# Reading a nanobody interface with copper resistance protein B

A tryptophan on a strand of copper resistance protein B, our target, offers a broad aromatic surface for a binder to lean on. The binder here is a 115-residue nanobody. All structures and binding outcomes are computed estimates that only experiments could confirm.

Target sequence: MRKVMFAALAAIAVTTSASAQAHDDQPPSSSEKPWSQADAYYGKETMADARRAVQAGGGAQNSFYVLFNQLEAQFSDESESLYWNGQASWGDDINKLWIKSEGRTSLNGDGTEDAELQALYSRAISPYWNLQAGVRHDFEPHGLTHGVLALQGLAPYWFEIDASAFLSEKGDLTARFEAEYEFLLTQRLILQPRIEANFSAQDIAERETGSGLNSIDAGLRLRYEFVRELAPYVGVEWQSEFGGSRDYTRVAGGDPDQVVVVGGIRTWF

Starting nanobody: QLQLVESGGGLVQAGGSMRLSCAASRNIELYKVGWHRQAPGKQRELVAKILGEIPMYADSVKGRFTISRDNTKNTVYLQMNSLKVEDTAVYYCAARQYGYEEKYWGQGTQVTVSS

Structure prediction before any mutation:
């Protein structure tokens, strides 16, 4: 078993104090009466002038953000595994350094897990889209480096999209597409459908990956936000492999179609 | 860090109109900005949000409320028409960047709709 999951999480787990300070910058106001806040805010021309002065003196600001989107246990008839998906970013509103990590550790002792780390330059090219480019390194099952080109953003009707293309040092071209949506059942209870699809332009026998569409993971997660930064969840996910990847799994004695039950946490700093 | 200040709340008769403003301390063009409200005895709920020029509305306010933004003033507006007593709440402005869950919140402004 590898401990790359813990090392990757440690590498992503950067200080949280900078992200948490935003909520303490509230302007002073009275809250003793239902409308005392309105009186403070009805100084609107005065407040606009003061705000313009602050904005002029503030300049561009850097922000720092860490999200563990999934710290998750997955259970099926076939296996038990731990899965992580996280990211961190640093920079101004337009240009950022973006770090992503994803991986899976089997608890069954059968072996090969995956673990990756990406370091990307990210540029906001519109209010809806970030264009990202950089490098990805896989630590498991074997070391392999890729160039990355990605598009991350918001599609019509508020679907969140992440689409990536990877070119490995061995010349293999692959792609990953992720989409998710959030149904706000209450202000703290969120139902989140999510889909991930993986593609390859060629057969990659060393990675037991076929050409074309390799896999689709489609799931629903029900998340409760205790506080804005911490949300446990439970869910189900359908995982299917296709083409040559399906054949590799069957030859290895596995089931290429699984429904897993998941439980985990989502947290950010 | 980004500061948000709500204004425009107060007392209004049912059937009336009111406009709330959310002024930001810096450029918010790349931010998802939303209005939330919390009525007495109820949980805070999303009312409307906007990214770029794309709005989204809660079902309870569709057709009555309009969210808009003026990036030259770093301000987001909530125009509330045909107000009902049920709209009585403290209204909060919140903002976040795409890819973040962090939300910057204002202190809120009270809206009271009398019958």
């Amino acid at each position: 078993m590898r401990k790359v999951m813990f090392a990757a999480l440690a590498a992503i787990a950067v200080t949280t104090s900078a992200s948490a300070q935003a909520h303490d910058d509230q302007p002073p106001s009275s809250s003793e009466k239902p409308w005392s806040q309105a009186d403070a805010y009805y100084g609107k021309e005065t407040m606009a002038d003061a705000r313009r002065a602050v904005q002029a003196g503030g300049g561009a600001q850097n922000s720092f953000y860490v999200l563990f989107n999934q710290l998750e246990a997955q259970f099926s008839d076939e296996s038990e595994s731990l899965y992580w998906n996280g990211q961190a970013s640093w920079g101004d509103d337009i240009n950022k350094l973006w770090i992503k990590s994803e991986g899976r550790t089997s608890l069954n002792g059968d072996g090969t897990e995956d673990a990756e780390l990406q370091a990307l330059y990210s540029r906001a090219i519109s209010p809806y889209w970030n264009l990202q480019a950089g490098v990805r390194h896989d630590f498991e099952p074997h070391g392999l480096t890729h160039g990355v080109l990605a598009l991350q953003g918001l599609a019509p009707y508020w679907f969140e999209i992440d689409a990536s293309a990877f070119l490995s040092e061995k010349g293999d071209l692959t792609a990953r597409f992720e989409a998710e949506y959030e149904f706000l059942l209450t202000q703290r209870l969120i139902l989140q459908p999510r889909i991930e699809a993986n593609f390859s332009a060629q057969d990659i026998a060393e990675r037991e990956t076929g050409s074309g569409l390799n896999s689709i993971d489609a799931g629903l997660r029900l998340r409760y936000e205790f506080v804005r930064e911490l949300a446990p969840y439970v869910g189900v996910e359908w995982q299917s492999e296709f083409g040559g990847s399906r054949d590799y799994t069957r030859v290895a004695g596995g089931d290429p179609d699984q429904v897993v039950v998941v439980g985990g946490i989502r947290t950010w700093f | 860090q980004l500061q948000l200040v709500e204004s425009g709340g107060g007392l209004v008769q049912a059937g009336g109109s009111m406009r709330l403003s959310c002024a930001a301390s810096r450029n918010i063009e790349l931010y998802k900005v939303g209005w939330h409200r919390q009525a007495p005895g109820k949980q805070r709920e999303l009312v409307a949000k906007i990214l770029g020029e794309i709005p989204m509305y809660a079902d309870s306010v569709k057709g009555r409320f309009t969210i808009s933004r003026d990036n030259t003033k770093n301000t987001v507006y909530l125009q509330m028409n045909s107000l009902k007593v049920e709209d009585t709440a403290v209204y909060y402005c919140a903002a976040r960047q795409y890819g973040y869950e962090e939300k910057y919140w204002g202190q809120g402004t009270q809206v009271t709709v009398s019958s």

Numbering runs sequentially along each chain, without an antibody scheme. Of the nanobody's binding loops, CDR1 starts near target D93 and P127, CDR2 lies against target Y128 and the tryptophan, W158, and CDR3 reaches target Y65, K96 and G153. Each candidate mutates the incumbent, the best nanobody so far.

## I54L+G99H

Should I54L+G99H bind worse than the starting design?

Prediction: No, it should bind better, and it becomes the incumbent.

In CDR3, G99 only grazes target Y65, whereas H99 rests against target Q152 and G153 as the pose shifts. In CDR2, L54 keeps isoleucine's contact with target W158 but loses Y128. Histidine may fill space that glycine leaves empty, though neither mutation is tested alone.

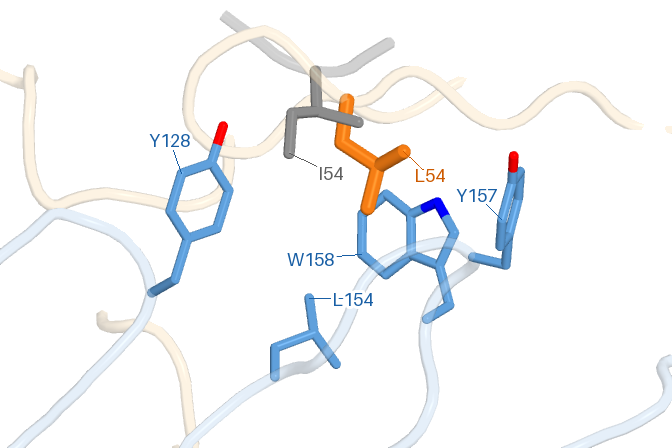
I54L near target Y128 and W158, with the old side chain gray, the new one orange and target residues blue. In every panel, a dashed line is a polar contact in that particular model; a bond that most other predictions lack is treated as absent in the text.

## Q97R+E102L

Is Q97R+E102L good or bad for binding?

Prediction: Very bad, so the incumbent stays.

In the incumbent's CDR3, Q97 lies against target D93 and E102 forms a salt bridge with target R228. The candidate cannot be placed reliably on the target. Leucine cannot make that bridge, and arginine might be repelled by target K96, but both explanations are inferences.

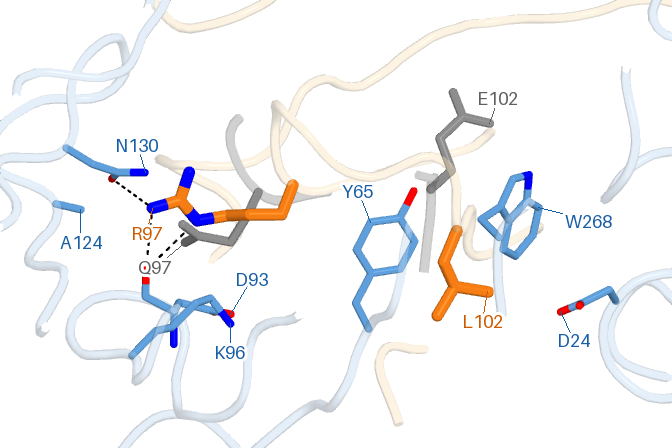
Q97R+E102L with target Y65, D93, K96 and W268.

## L30Y+K32I

Does L30Y+K32I compromise binding?

Prediction: No, it is an improvement, and both mutations carry forward.

Both sit in CDR1. L30 touches target D93 and P127, while the larger Y30 spreads across target I94, A124, S126 and P127. I32 meets target W158 as lysine does, without the charge. Better nonpolar packing plausibly outweighs the hydrogen bonds lost in the shifted pose, from binder Q43 to target R188 and from binder P55's backbone to target W158.

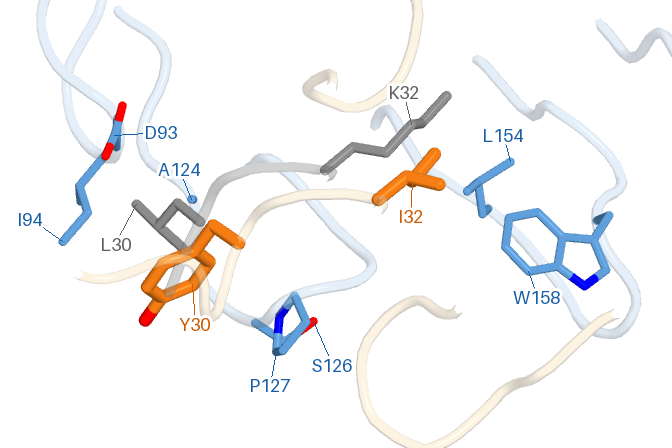
L30Y+K32I with target I94, A124, P127 and W158.

## Y30D+L51Y

Does Y30D+L51Y reduce affinity?

Prediction: Yes, affinity seems to fall sharply, and the candidate is dropped.

No dependable pose emerges. Aspartate replaces the ring covering target I94 and P127 with a short, charged group. In CDR2, L51 nestles among target P127, Y128, L154 and W158, where tyrosine may be too bulky. Either mutation could be responsible.

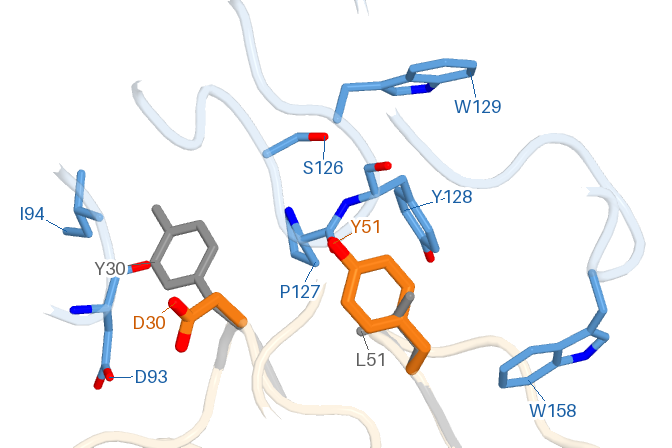
Y30D+L51Y laid onto the incumbent's pose, with target I94, P127, Y128 and W158.

## Y30N+K49V

Would you expect Y30N+K49V to bind worse than the incumbent?

Prediction: Yes, far worse, so neither mutation is kept.

Again the placement is too uncertain to read new contacts. Asparagine is neutral but small and polar, probably a poor substitute for Y30 against target I94 and A124. In CDR2, valine may also fall short of target W158, which the long K49 side chain reaches.

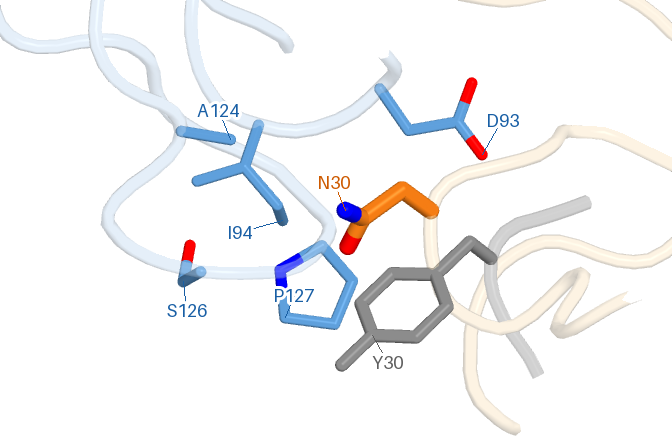
Y30N with target I94, A124, S126 and P127.

## R26K+N27V

Good or bad for binding: R26K+N27V?

Prediction: Neither, and the incumbent remains.

Although the pose shifts, K26 in CDR1 preserves arginine's salt bridge to target D93. N27 only brushes that aspartate, and V27 does little more, skimming target V54 as well. A conserved charge and a peripheral mutation fit the even result.

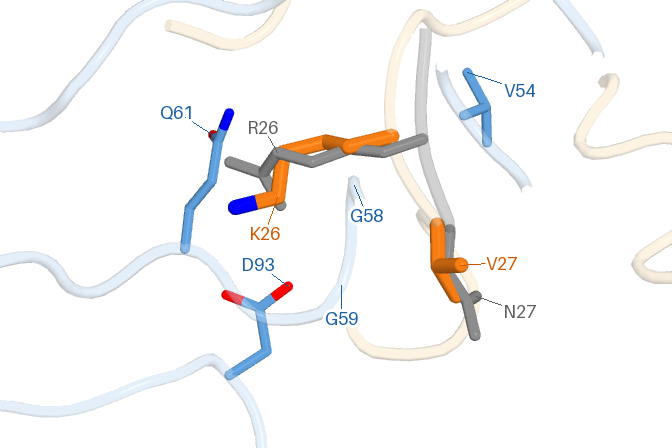
R26K+N27V near target V54 and D93, with the old binder laid onto the new pose.

## L51W+Q97E

Does L51W+Q97E compromise binding relative to the incumbent?

Prediction: Yes, it does, and it is set aside.

W51 keeps leucine's packing partners in a shifted pose, but trades a backbone hydrogen bond to target Y128 for a bond to the backbone of target P127. E97 turns glutamine's hydrogen bond with target K96 into a salt bridge and touches target Y65. These reasonable-looking contacts do not explain the decline.

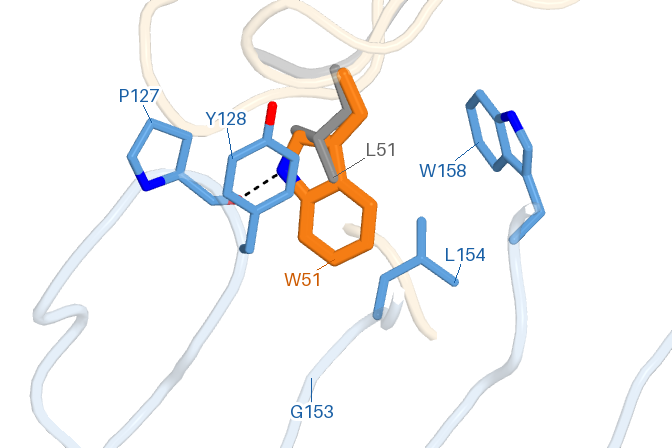
L51W near target P127, Y128 and W158, with the old binder laid onto the new pose.

## I50D+Y98N

Does I50D+Y98N lower affinity for the target?

Prediction: Yes, affinity seems to decrease, so the incumbent stands.

Y98 in CDR3 lies along target Q152, G153 and L154 and hydrogen-bonds to the G153 backbone. N98 instead bonds to the backbone of target Y128, while binder H99 picks up target G153 and I161. In CDR2, D50 loses isoleucine's faint contact with target W158. Lost ring packing may matter, or the new charge may unsettle CDR2.

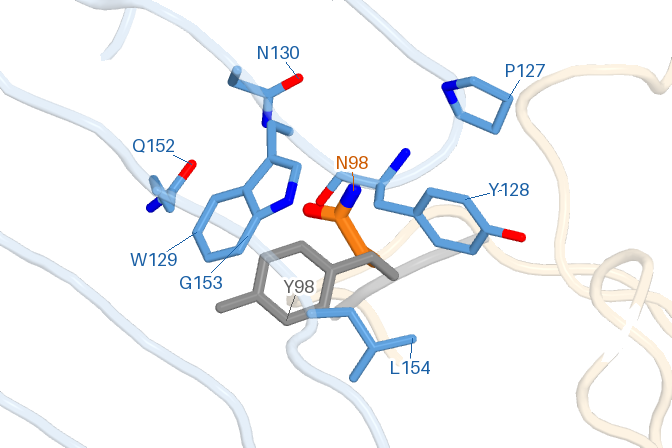
Y98N with target Y128, Q152, G153 and L154.

## L51W+E102M

Should L51W+E102M bind worse than the incumbent?

Prediction: Yes, worse, and it is not retained.

W51 gains target A155 but gives up P127 and the backbone bond to Y128. M102 leans on target W268, whereas E102's backbone bonds to target R228. A second decline with L51W suggests that bulk is unwelcome there, without isolating it.

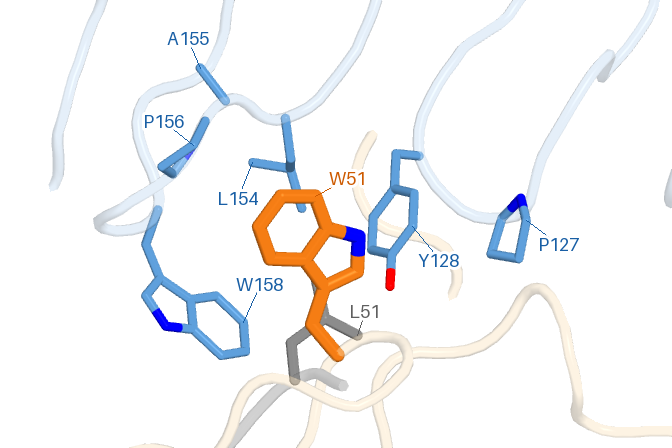
L51W with target Y128, L154, A155 and W158.

## Q97E+Y100F

Is Q97E+Y100F good or bad for binding?

Prediction: Neither good nor bad, so the incumbent is unchanged.

In CDR3, F100 loses tyrosine's hydrogen bond to target S89 but packs more widely, against target Y65, V66, L67, S89 and W98. E97 again bridges to target K96, but sits near the negative target D93. Gains and costs may cancel. Tolerance of Q97E here adds to the suspicion of L51W.

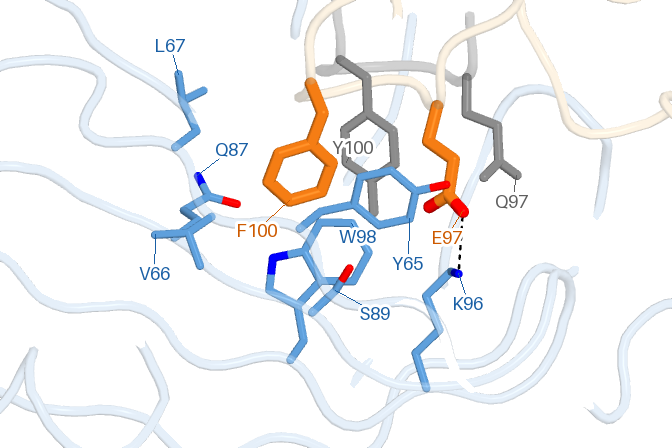
Q97E+Y100F with target Y65, S89, K96 and W98.

## I32P+L51Y

Is binding compromised by I32P+L51Y?

Prediction: Yes, severely, and the candidate is discarded.

The nanobody adopts a different pose. Y51 retains target W158 and reaches L184, but leaves P127, Y128 and L154. P32 keeps target W158 and adds L154. A ring at binder position 51 again looks unfavorable, though proline could also distort the CDR1 backbone.

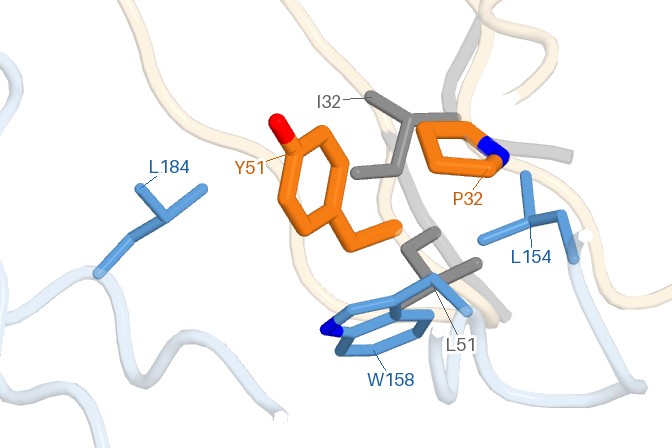
I32P+L51Y near target L154, W158 and L184, with the old binder laid onto the new pose.

## H99F+K103P

Does H99F+K103P reduce affinity?

Prediction: No, affinity seems steady, and the incumbent holds.

In CDR3, H99 touches target Q152 and hydrogen-bonds to target E160, while F99 settles against target K96 and W98. P103 loses lysine's bond to the backbone of target F64 and only skims target D24 and R228. Elsewhere, binder L46 loses its bond to target Q187, but binder E101 escapes the like charge of target E225. The exchanges appear to balance.

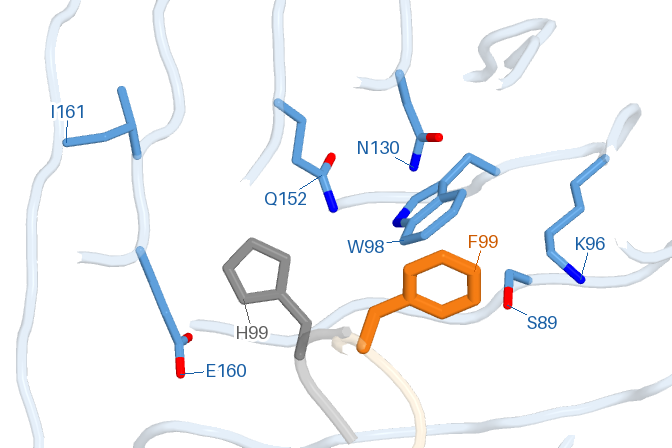
H99F with target K96, W98, Q152 and E160.

## P55T+Y100E

Would you expect P55T+Y100E to bind worse than the incumbent?

Prediction: No, it should bind better, and it takes over as incumbent.

In CDR2, P55 hardly reaches target W158, but T55 makes a backbone hydrogen bond to it. E100 stays against target Y65 while losing tyrosine's bond to target S89. In the adjusted pose, binder Q43 regains target R188 and binder L54 meets target Y128. Removing proline may let CDR2 seat better, although the gain belongs to the pair.

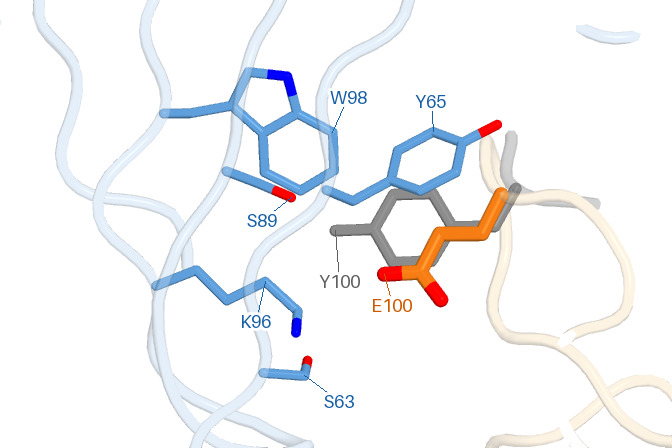
Y100E with target Y65, S89 and K96.

## R26Y+Y31F

Good or bad for binding: R26Y+Y31F?

Prediction: Neither, so the mutations are not adopted.

CDR1 loses both R26's salt bridge and Y31's hydrogen bond to target D93, though F31 still touches it. Y26 lies along target G59, A60 and Q61. Binder Y98 loses its bond to target G153, while binder E100 gains a salt bridge to target K96. That bridge and the wider packing may offset the losses.

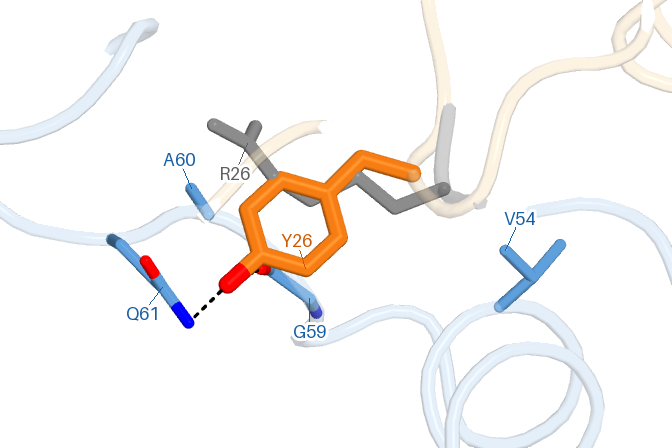
R26Y near target G59, A60 and Q61, with the old binder laid onto the new pose.

## Y30F+E100V

Does Y30F+E100V compromise binding?

Prediction: No, it roughly matches the incumbent, which stays.

F30 covers target I94, A124, S126 and P127 just as tyrosine does, suggesting that the ring matters more than the hydroxyl. V100, like glutamate, rests on target Y65. Nearby, binder E102 and K103 lose hydrogen bonds while binder E101 and E102 gain packing.

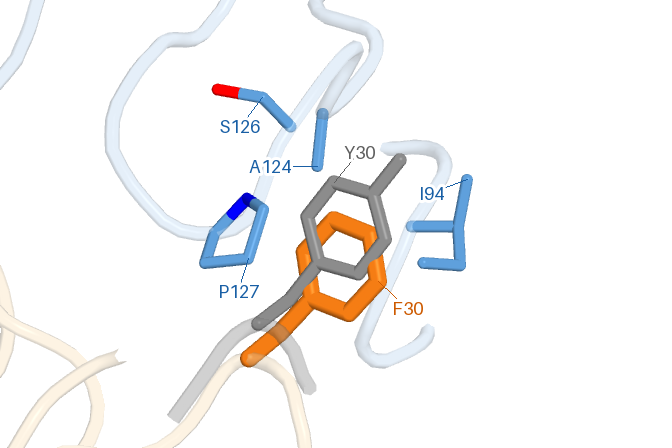
Y30F with target I94, A124, S126 and P127.

## L30Y+K32I+I54L+P55T+G99H+Y100E

The best design overall is the P55T+Y100E candidate, which inherits I54L+G99H and L30Y+K32I. It is predicted to bind far better than the start.

Final nanobody: QLQLVESGGGLVQAGGSMRLSCAASRNIEYYIVGWHRQAPGKQRELVAKILGELTMYADSVKGRFTISRDNTKNTVYLQMNSLKVEDTAVYYCAARQYHEEEKYWGQGTQVTVSS

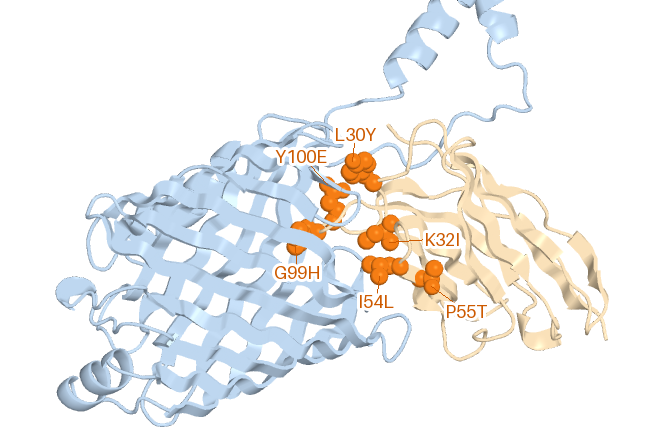
The whole final complex, with the target pale blue, the binder pale orange and side chains that differ from the start as orange spheres.

What does this target want? Since mutations come in pairs, the preferences at single positions are inferences. The predictions favor an aromatic ring at binder position 30, over target I94, A124, S126 and P127. They also favor compact nonpolar side chains around target W158, as in binder I32, L51 and L54, with a backbone hydrogen bond from T55. In CDR3, they favor keeping Y98 along target Q152 to L154 and placing a ring, histidine or phenylalanine, at position 99.

Polar contacts complete the modelled interface: binder R26 and Y31 meet target D93, binder Q97 meets target K96, and binder E101 and E102 meet target R266 and R228, respectively. Binder positions 26, 31 and 100 tolerate substitution, apparently when contacts are kept or replaced. The predictions argue against small polar residues at binder positions 30 and 98 and bulky aromatics at 51. They also counsel caution with proline at 32, valine at 49, aspartate at 50, arginine at 97 and nonpolar residues at 102, all seen only in losing pairs.